How does a small helical binder grip a surface that is mostly oily but interrupted by charged and polar groups? That is the problem posed by this site on the target, the protein with UniProt accession Q89AI5. Its helices present leucines and isoleucines beside glycines, an arginine and a glutamine, so a partner has to match both an uneven shape and a mixed chemistry. All structures and binding outcomes here are computational predictions, and none comes from an assay.

The target sequence is: MLKTILAFDTSMSVCSISLLHKNRKYNIQKECRNNHTLYLLPMIHEILKKNHVSLNEINIIATSKGPGSFSGVRIALAVAQGISLGLNLPHVISLSTILIMAEQVWNNHKISKVLAIITVNKTSVYWIQYSRNFHGLWIKKSKAIILNLSKALEKILSLKKQWALVGNGWDKFPKNILKKIFITNITFPNSKYIISLISANSIYQKKEVLHKIIPIYLNER

The starting minibinder, 87 residues long, is: SDELQRLADRVEELKQKIEQLLQRIAEGEISPEIRDEIRQLVQLIRDLLQELQRLGSPDLTLLLSEVMWLKVQIIAVEWALEAQLRS

This is the structural model for those sequences.
Amino acid sequence: MLKTILAFDTSMSVCSISLLHKNRKYNIQKECRNNHTLYLLPMIHEILKKNHVSLNEINIIATSKGPGSFSGVRIALAVAQGISLGLNLPHVISLSTILIMAEQVWNNHKISKVLAIITVNKTSVYWIQYSRNFHGLWIKKSKAIILNLSKALEKILSLKKQWALVGNGWDKFPKNILKKIFITNITFPNSKYIISLISANSIYQKKEVLHKIIPIYLNER
Amino acid sequence: SDELQRLADRVEELKQKIEQLLQRIAEGEISPEIRDEIRQLVQLIRDLLQELQRLGSPDLTLLLSEVMWLKVQIIAVEWALEAQLRS
């Protein structure tokens, strides 16, 4: 049976919707900043209408669960919950924002070592490292931690291998210090790489019961 | 303040009503009563948003965010239920 996948991400400043239908892929994105609530449902309506797909044809809903902005992550989960309940889809796919950006690095550069640095506030960043194995699985290579800028800089300087950087936090560091980092310009996720992850390995097709999805927030509620 | 607490209590009551409705939908209840309840909840949300926006206080930012979240959720449910009934 052909999968019809609606995927979306509103975890950061750019909102993106992707649709896989009859083996064709569609993507729209828009700068939302802090207006995720104004854009998500209209953008879903737009991608479906333009491609002549009814909402009831969707059999898989996938979204990001963070890390990301409190309001942005919550809106994505709210829409995923509402649509799946109304369509009688008992489960959704939820994926880390980090994995979505990491898969873009693999798609664009074939680099398997990814360092994510995401701004939390003026003085701190979220830090996590992943490596992709030959089976298309992203494996954690560090704990997810929040570091002040000086500790993050010490960690960058101590890296033994080159890492591709994703996220919006790299601009807090002088470029001459970043020589062990490949700068990718991937600063926000795009939902088309949710579909890429699902295609890359069946582990990313694991569906979760809606109330068991634990969001990851960068900022206080 | 007392007004902040009263509004927080109204938001919590709204959340409980929505949670109960979503539980019934998840258990397979599909009826004209569900659609009427959704319309009533949408109106409660509108009324509460108008009050929160009229007051405009920075202290109400979290409550406004919660009500917007609930609005988006219930509209998404309504849209999906209507799509199912047309099929």
């Amino acid at each position: 049976m052909l999968k019809t996948i609606l995927a979306f991400d509103t975890s950061m400043s750019v909102c993106s919707i992707s649709l896989l239908h009859k083996n064709r892929k569609y993507n729209i994105q828009k700068e939302c900043r802090n207006n995720h609530t104004l854009y998500l449902l209209p953008m879903i309506h737009e991608i479906l209408k333009k491609n002549h797909v009814s909402l009831n044809e969707i059999n898989i809903i996938a979204t990001s669960k963070g890390p990301g902005s409190f309001s942005g992550v919550r809106i994505a989960l709210a829409v995923a919950q509402g649509i799946s309940l109304g369509l009688n889809l008992p489960h959704v796919i939820s994926l880390s924002t980090i994995l979505i950006m990491a898969e873009q690095v693999w798609n664009n550069h074939k680099i398997s070592k990814v360092l994510a640095i995401i701004t939390v506030n003026k003085t701190s960043v979220y830090w996590i490292q992943y490596s992709r194995n030959f089976h298309g699985l992203w494996i954690k290579k560090s704990k997810a931690i929040i570091l002040n800028l000086s500790k993050a800089l010490e960690k960058i300087l101590s890296l033994k291998k080159q890492w591709a950087l994703v996220g919006n936090g790299w601009d807090k560091f002088p470029k001459n210090i970043l020589k062990k980092i490949f700068i990718t310009n991937i600063t926000f996720p795009n939902s088309k790489y949710i579909i890429s992850l699902i295609s890359a390995n069946s582990i990313y097709q694991k569906k979760e019961v809606l109330h068991k999805i634990i969001p990851i927030y960068l900022n206080e509620r | 303040s007392d007004e902040l607490q009263r509004l927080a209590d109204r938001v919590e009551e709204l959340k409980q009503k929505i949670e109960q409705l979503l539980q019934r939908i998840a258990e397979g209840e599909i009826s004209p009563e569900i659609r009427d309840e959704i319309r009533q909840l949408v109106q409660l949300i509108r009324d509460l948003l108008q009050e929160l926006q009229r007051l405009g206080s920075p202290d109400l930012t979290l409550l406004l965010s919660e009500v917007m979240w609930l609005k988006v959720q219930i509209i998404a449910v309504e849209w999906a239920l209507e799509a199912q009934l047309r099929s």

The binder meets the target mainly through its third helix, with help from its first. Each mutant is made from, and compared with, the best design so far, called the reference.

Does Q73S make the binder–target association less stable? Yes, the association is predicted to become less stable. Gln73, on the binder's third helix, forms a hydrogen bond with target Gln81, whereas serine only grazes target Ala78 and Gly82. Serine is polar too, but it appears too short to reach the same partner, and small packing shifts elsewhere do not make up the loss.

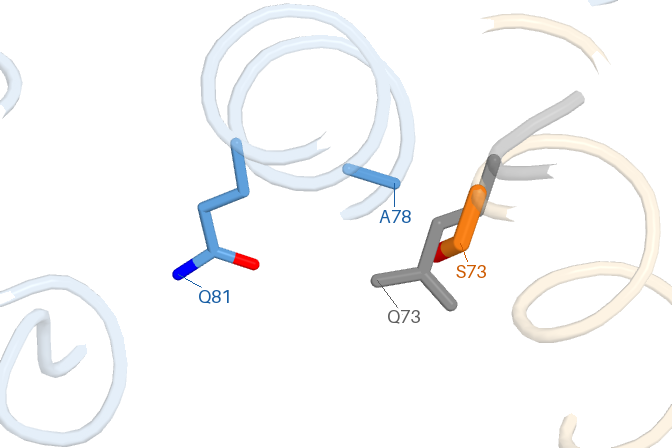
Q73S is shown with the old side chain in gray, the new one in orange, and target Ala78 and Gln81 in blue. In every panel, a dashed line is a polar contact in that particular model; the discussion ignores those that don't recur across predictions.

Is it true, as a colleague might think, that the Q73Y mutant binds more poorly than the reference? Yes, it is predicted to bind far more poorly. No reliable bound arrangement emerges, so there are no new contacts to interpret. A rigid ring may not fit where the flexible glutamine reaches target Gln81. The binder keeps Gln73.

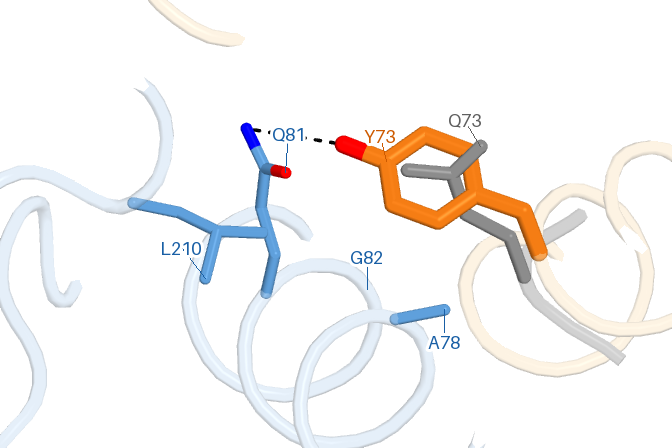
Q73Y is shown with target Ala78, Gln81, Gly82 and Leu210.

Hypothetically, would W69R make this binder worse or better at binding the target? Far better, according to the prediction. Trp69, on the binder's third helix, lies against target Arg74, Ile75 and Ala78 and donates a hydrogen bond to the backbone of Arg74. Arginine still touches the first two, but gives up that bond and brings a positive charge close to another.

Those local changes hardly explain a gain. However, binder Val72 and Ala76 now reach target Val79, and binder Gln73 meets target Ala78, so removing the broad ring may let the helix settle more closely. The W69R mutant becomes the reference.

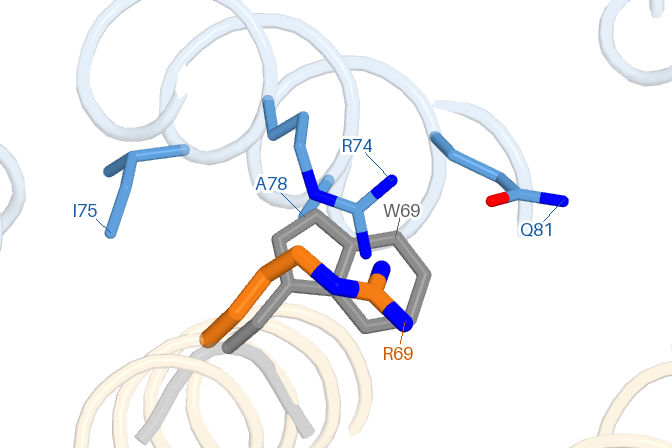
W69R is shown with target Arg74, Ile75, Ala78 and Gln81.

Is V77I likely to make the binder stickier toward the target? No, predicted binding is about the same. Like valine, isoleucine at this third-helix position rests on target Gly82, and its extra carbon finds no new partner. Elsewhere, binder Ser87 gains a hydrogen bond to target Asn56, while contacts with target Thr37 and Val79 are lost. The substitution is not carried forward.

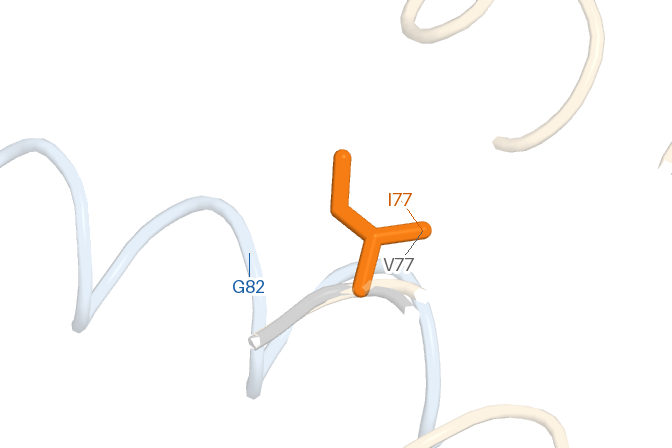
V77I is shown beside target Gly82.

Does W79I make the association less stable? Yes, the computed association is far less stable. Binder Trp79 spreads from the third helix across target Leu41, Ile44, His45, Leu48 and Leu55. Isoleucine merely brushes Leu55, and binder Ile25 also loses touch with target Leu85. Being hydrophobic is apparently not enough here, because this wide patch seems to need the area of a large ring. Trp79 stays.

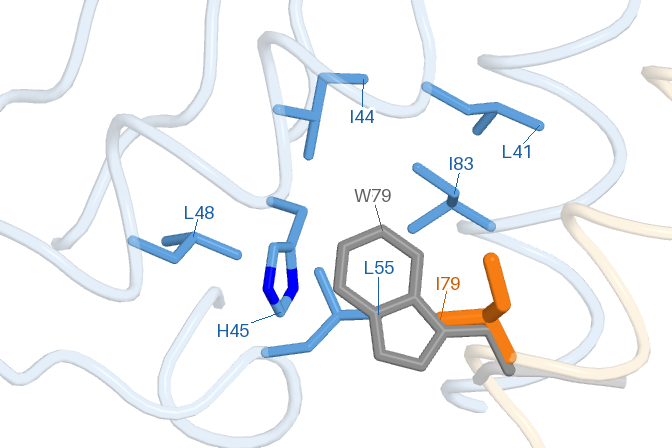
W79I is shown with target Leu41, Ile44, His45, Leu48, Leu55 and Ile83.

Would a colleague be justified in thinking that A83G weakens binding? Yes, the prediction is for weaker binding. Binder Ala83, near the end of the third helix, sets its methyl group against target Leu55, while glycine makes only a glancing contact with target Asn56. The neighbouring binder Gln84 also loses its packing and backbone hydrogen bond with target Leu87. Glycine probably both removes useful surface and loosens the helix end, and the reference stands.

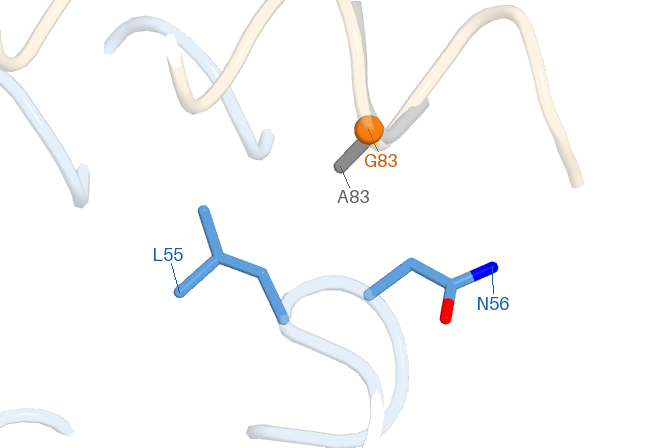
A83G is shown with target Leu55 and Asn56.

Would V77L, hypothetically, make binding worse or better? Better, in the prediction. Leucine keeps valine's contact with target Gly82 and extends to target Leu85, while binder Ala76 picks up target Leu41. Leucine has the same atoms as isoleucine but branches farther from the backbone, which suits a helix and may supply the reach that V77I lacks. The new reference carries W69R/V77L.

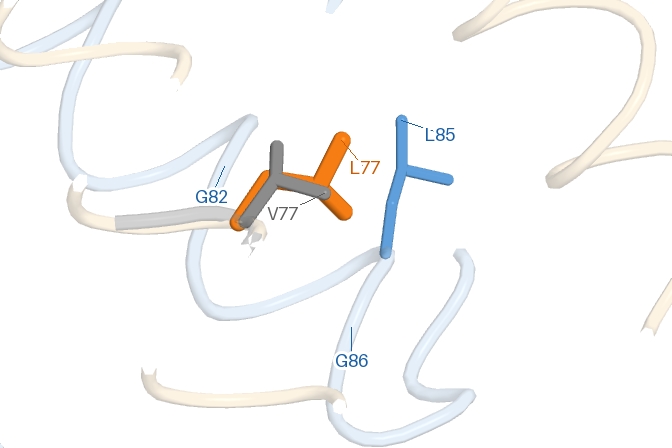
V77L is shown with target Gly82, Leu85 and Gly86.

Is R69F likely to make the binder stickier? No, it is predicted to be less sticky. Phenylalanine removes the like-charge pairing, keeps the contacts with target Arg74 and Ile75, and adds target Ala78, much as tryptophan does. Yet binder Ile25, Met68 and Val72 lose their respective contacts with target Leu85, Thr37 and Val79. An aromatic ring here may gain local contact at the expense of the wider fit, so Arg69 remains in the reference.

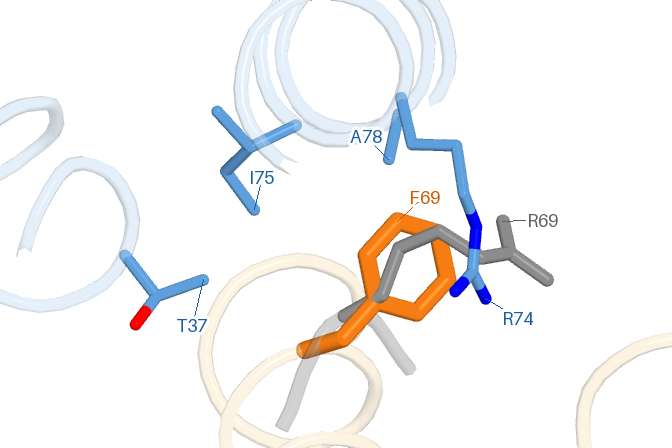
R69F is shown with target Thr37, Arg74, Ile75 and Ala78.

Does A83Y destabilize the association? Yes, the modelled complex is less stable. Tyrosine retains alanine's contact with target Leu55 and adds target Asn56. New hydrogen bonds also join binder Gln23 to target His211 and binder Gln84 to the backbone of target Gly86. Against this, binder Gln84 no longer nestles against target Leu87, and binder Ser87 leaves target Asn56. The ring may crowd the helix end, although the contacts alone do not settle the cause. Ala83 is retained.

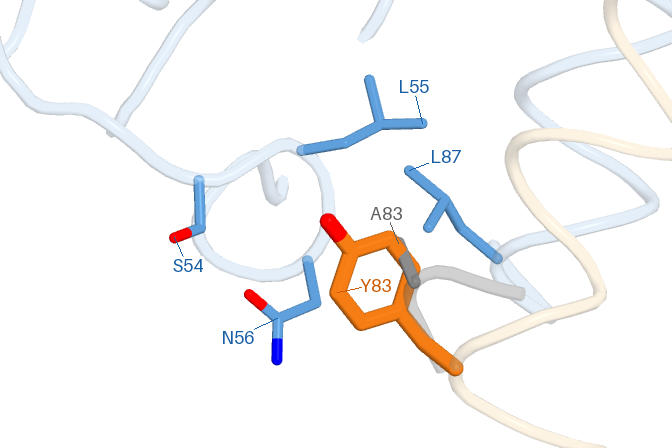
A83Y is shown with target Ser54, Leu55, Asn56 and Leu87.

If a colleague claims that the L77W mutant binds differently from the reference, should you agree? Yes, its predicted binding is far weaker. Tryptophan touches target Gly82 and Leu85 just as leucine does, but binder Gln73 loses its hydrogen bond to target Gln81, and binder Ile25 and Ala76 part from target Leu85 and Leu41. The first helix gains contacts with target Ile216, Tyr217 and Asn219, which suggests that the bulky ring tilts the binder. Leu77 stays.

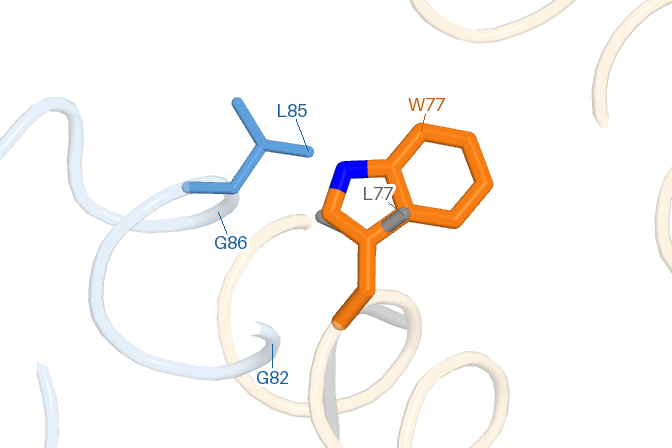
L77W is shown with target Gly82, Leu85 and Gly86.

Suppose the binder carries R69I: would it bind worse or better? It is predicted to bind slightly better. Isoleucine keeps the contacts with target Arg74 and Ile75, and no contacts change elsewhere. The small gain plausibly comes from removing the repulsion between two arginines without introducing a ring. This mutant, with Ile69 and Leu77, becomes the reference.

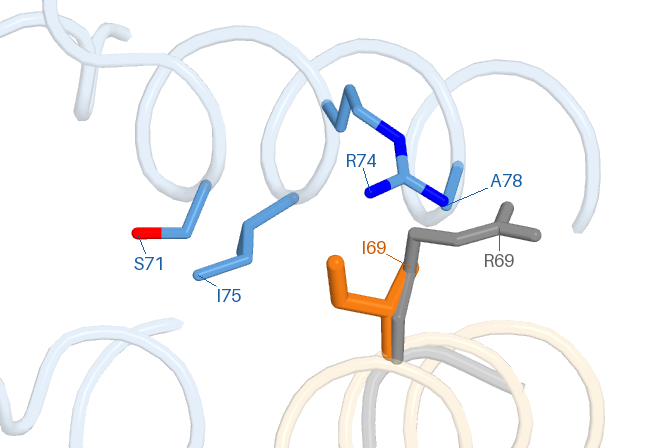
R69I is shown with target Ser71, Arg74, Ile75 and Ala78.

Is L77K likely to make the binder stickier toward the target? No, it is expected to be far less sticky, and its placement on the target is too uncertain to describe. Leucine covers target Gly82 and Leu85, neither of which offers a negative charge. Burying lysine there would probably strip water from its charged tip with little in return. The reference is unchanged.

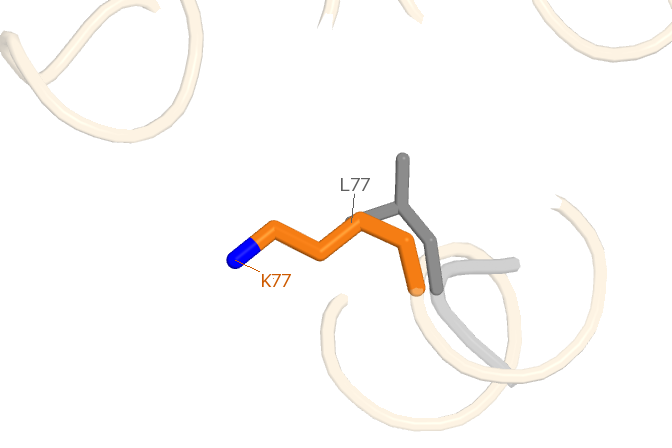
L77K is shown with the old binder laid onto the new pose, and no target residue is near enough to be drawn.

Does L22W make the association less stable? Yes, predicted stability falls sharply. Leu22, on the binder's first helix, sits against target Gln81 and Leu85. Tryptophan keeps both and adds target Leu210, but binder Ile69 loses target Ile75 and binder Ser87 loses target Asn56. Extra bulk may disturb how the third helix sits, though these modest changes do not fully explain so large a drop. Leu22 is kept.

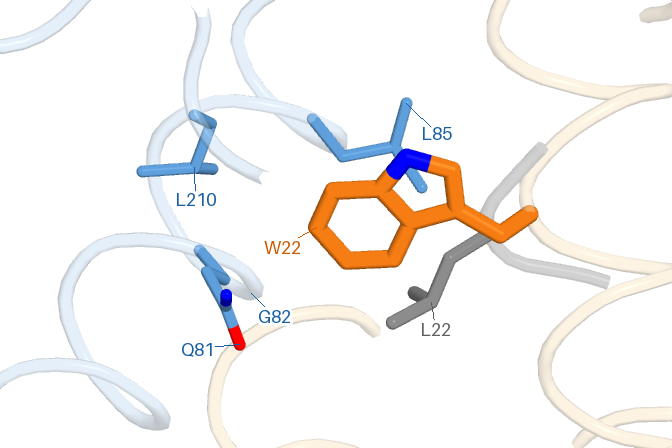
L22W is shown with target Gln81, Gly82, Leu85 and Leu210.

A colleague thinks that the A76F mutant binds more poorly than the reference; is that so? Yes, computed binding is far poorer. Binder Ala76, in the middle of the third helix's binding face, tucks against target Leu41, Val79 and Gly82. With phenylalanine, the binder adopts a different pose and the ring meets target Phe70 and Ser71 instead. The original space probably has no room for a ring, and Ala76 stays.

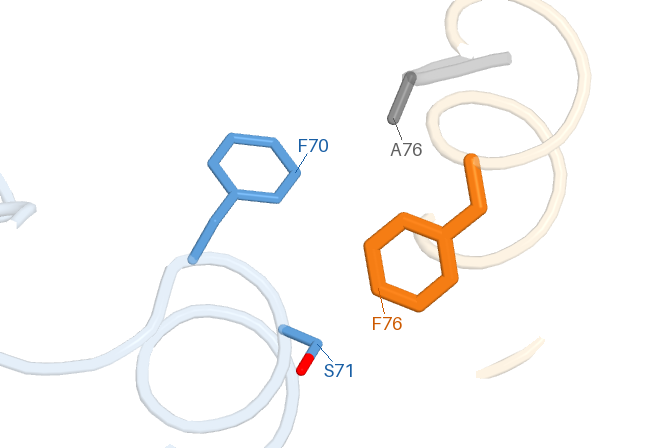
A76F is shown with the old binder laid onto the new pose, beside target Phe70 and Ser71.

The best design overall carries W69I/V77L relative to the start. It is predicted to bind far better than the starting binder, and its interface is modelled with confidence.

Its sequence is: SDELQRLADRVEELKQKIEQLLQRIAEGEISPEIRDEIRQLVQLIRDLLQELQRLGSPDLTLLLSEVMILKVQIIALEWALEAQLRS

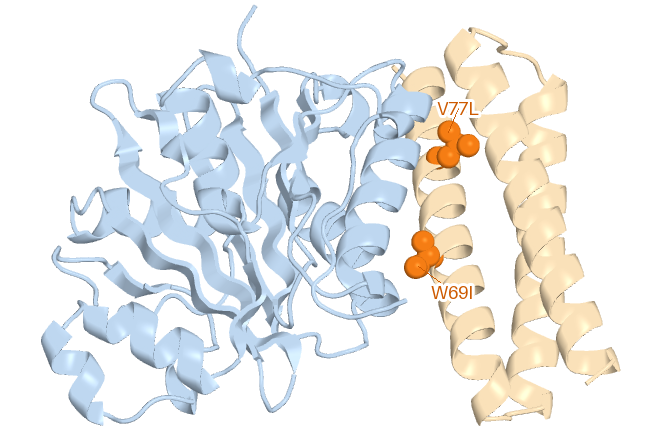
The whole final complex is shown with the target in pale blue, the binder in pale orange, and the W69I/V77L side chains as orange spheres.

For this target, the predictions favor a largely hydrophobic helical face with side chains sized to each spot. Binder Trp79 supplies a broad ring for the patch around target Leu41 and Leu48. Alanine suits binder position 76, where phenylalanine changes the pose, and position 83, where it outperforms both glycine and tyrosine. Medium aliphatic side chains do best at binder positions 69 and 77, with isoleucine against target Arg74 and Ile75, and leucine across target Gly82 and Leu85. From the first helix, binder Leu22 and Ile25 also cover target Leu85.

Among polar groups, the predictions favor glutamine at binder position 73, long enough to bond with target Gln81. Binder Glu66 also forms a modelled salt bridge with target Arg74, though no mutant tests its worth. The things to avoid are aromatic bulk at binder positions 22, 69, 73, 76, 77 and 83, a positive charge at 77, and shrinking the side chains at 73, 79 or 83. An added contact appears to help only when the rest of the binder stays seated.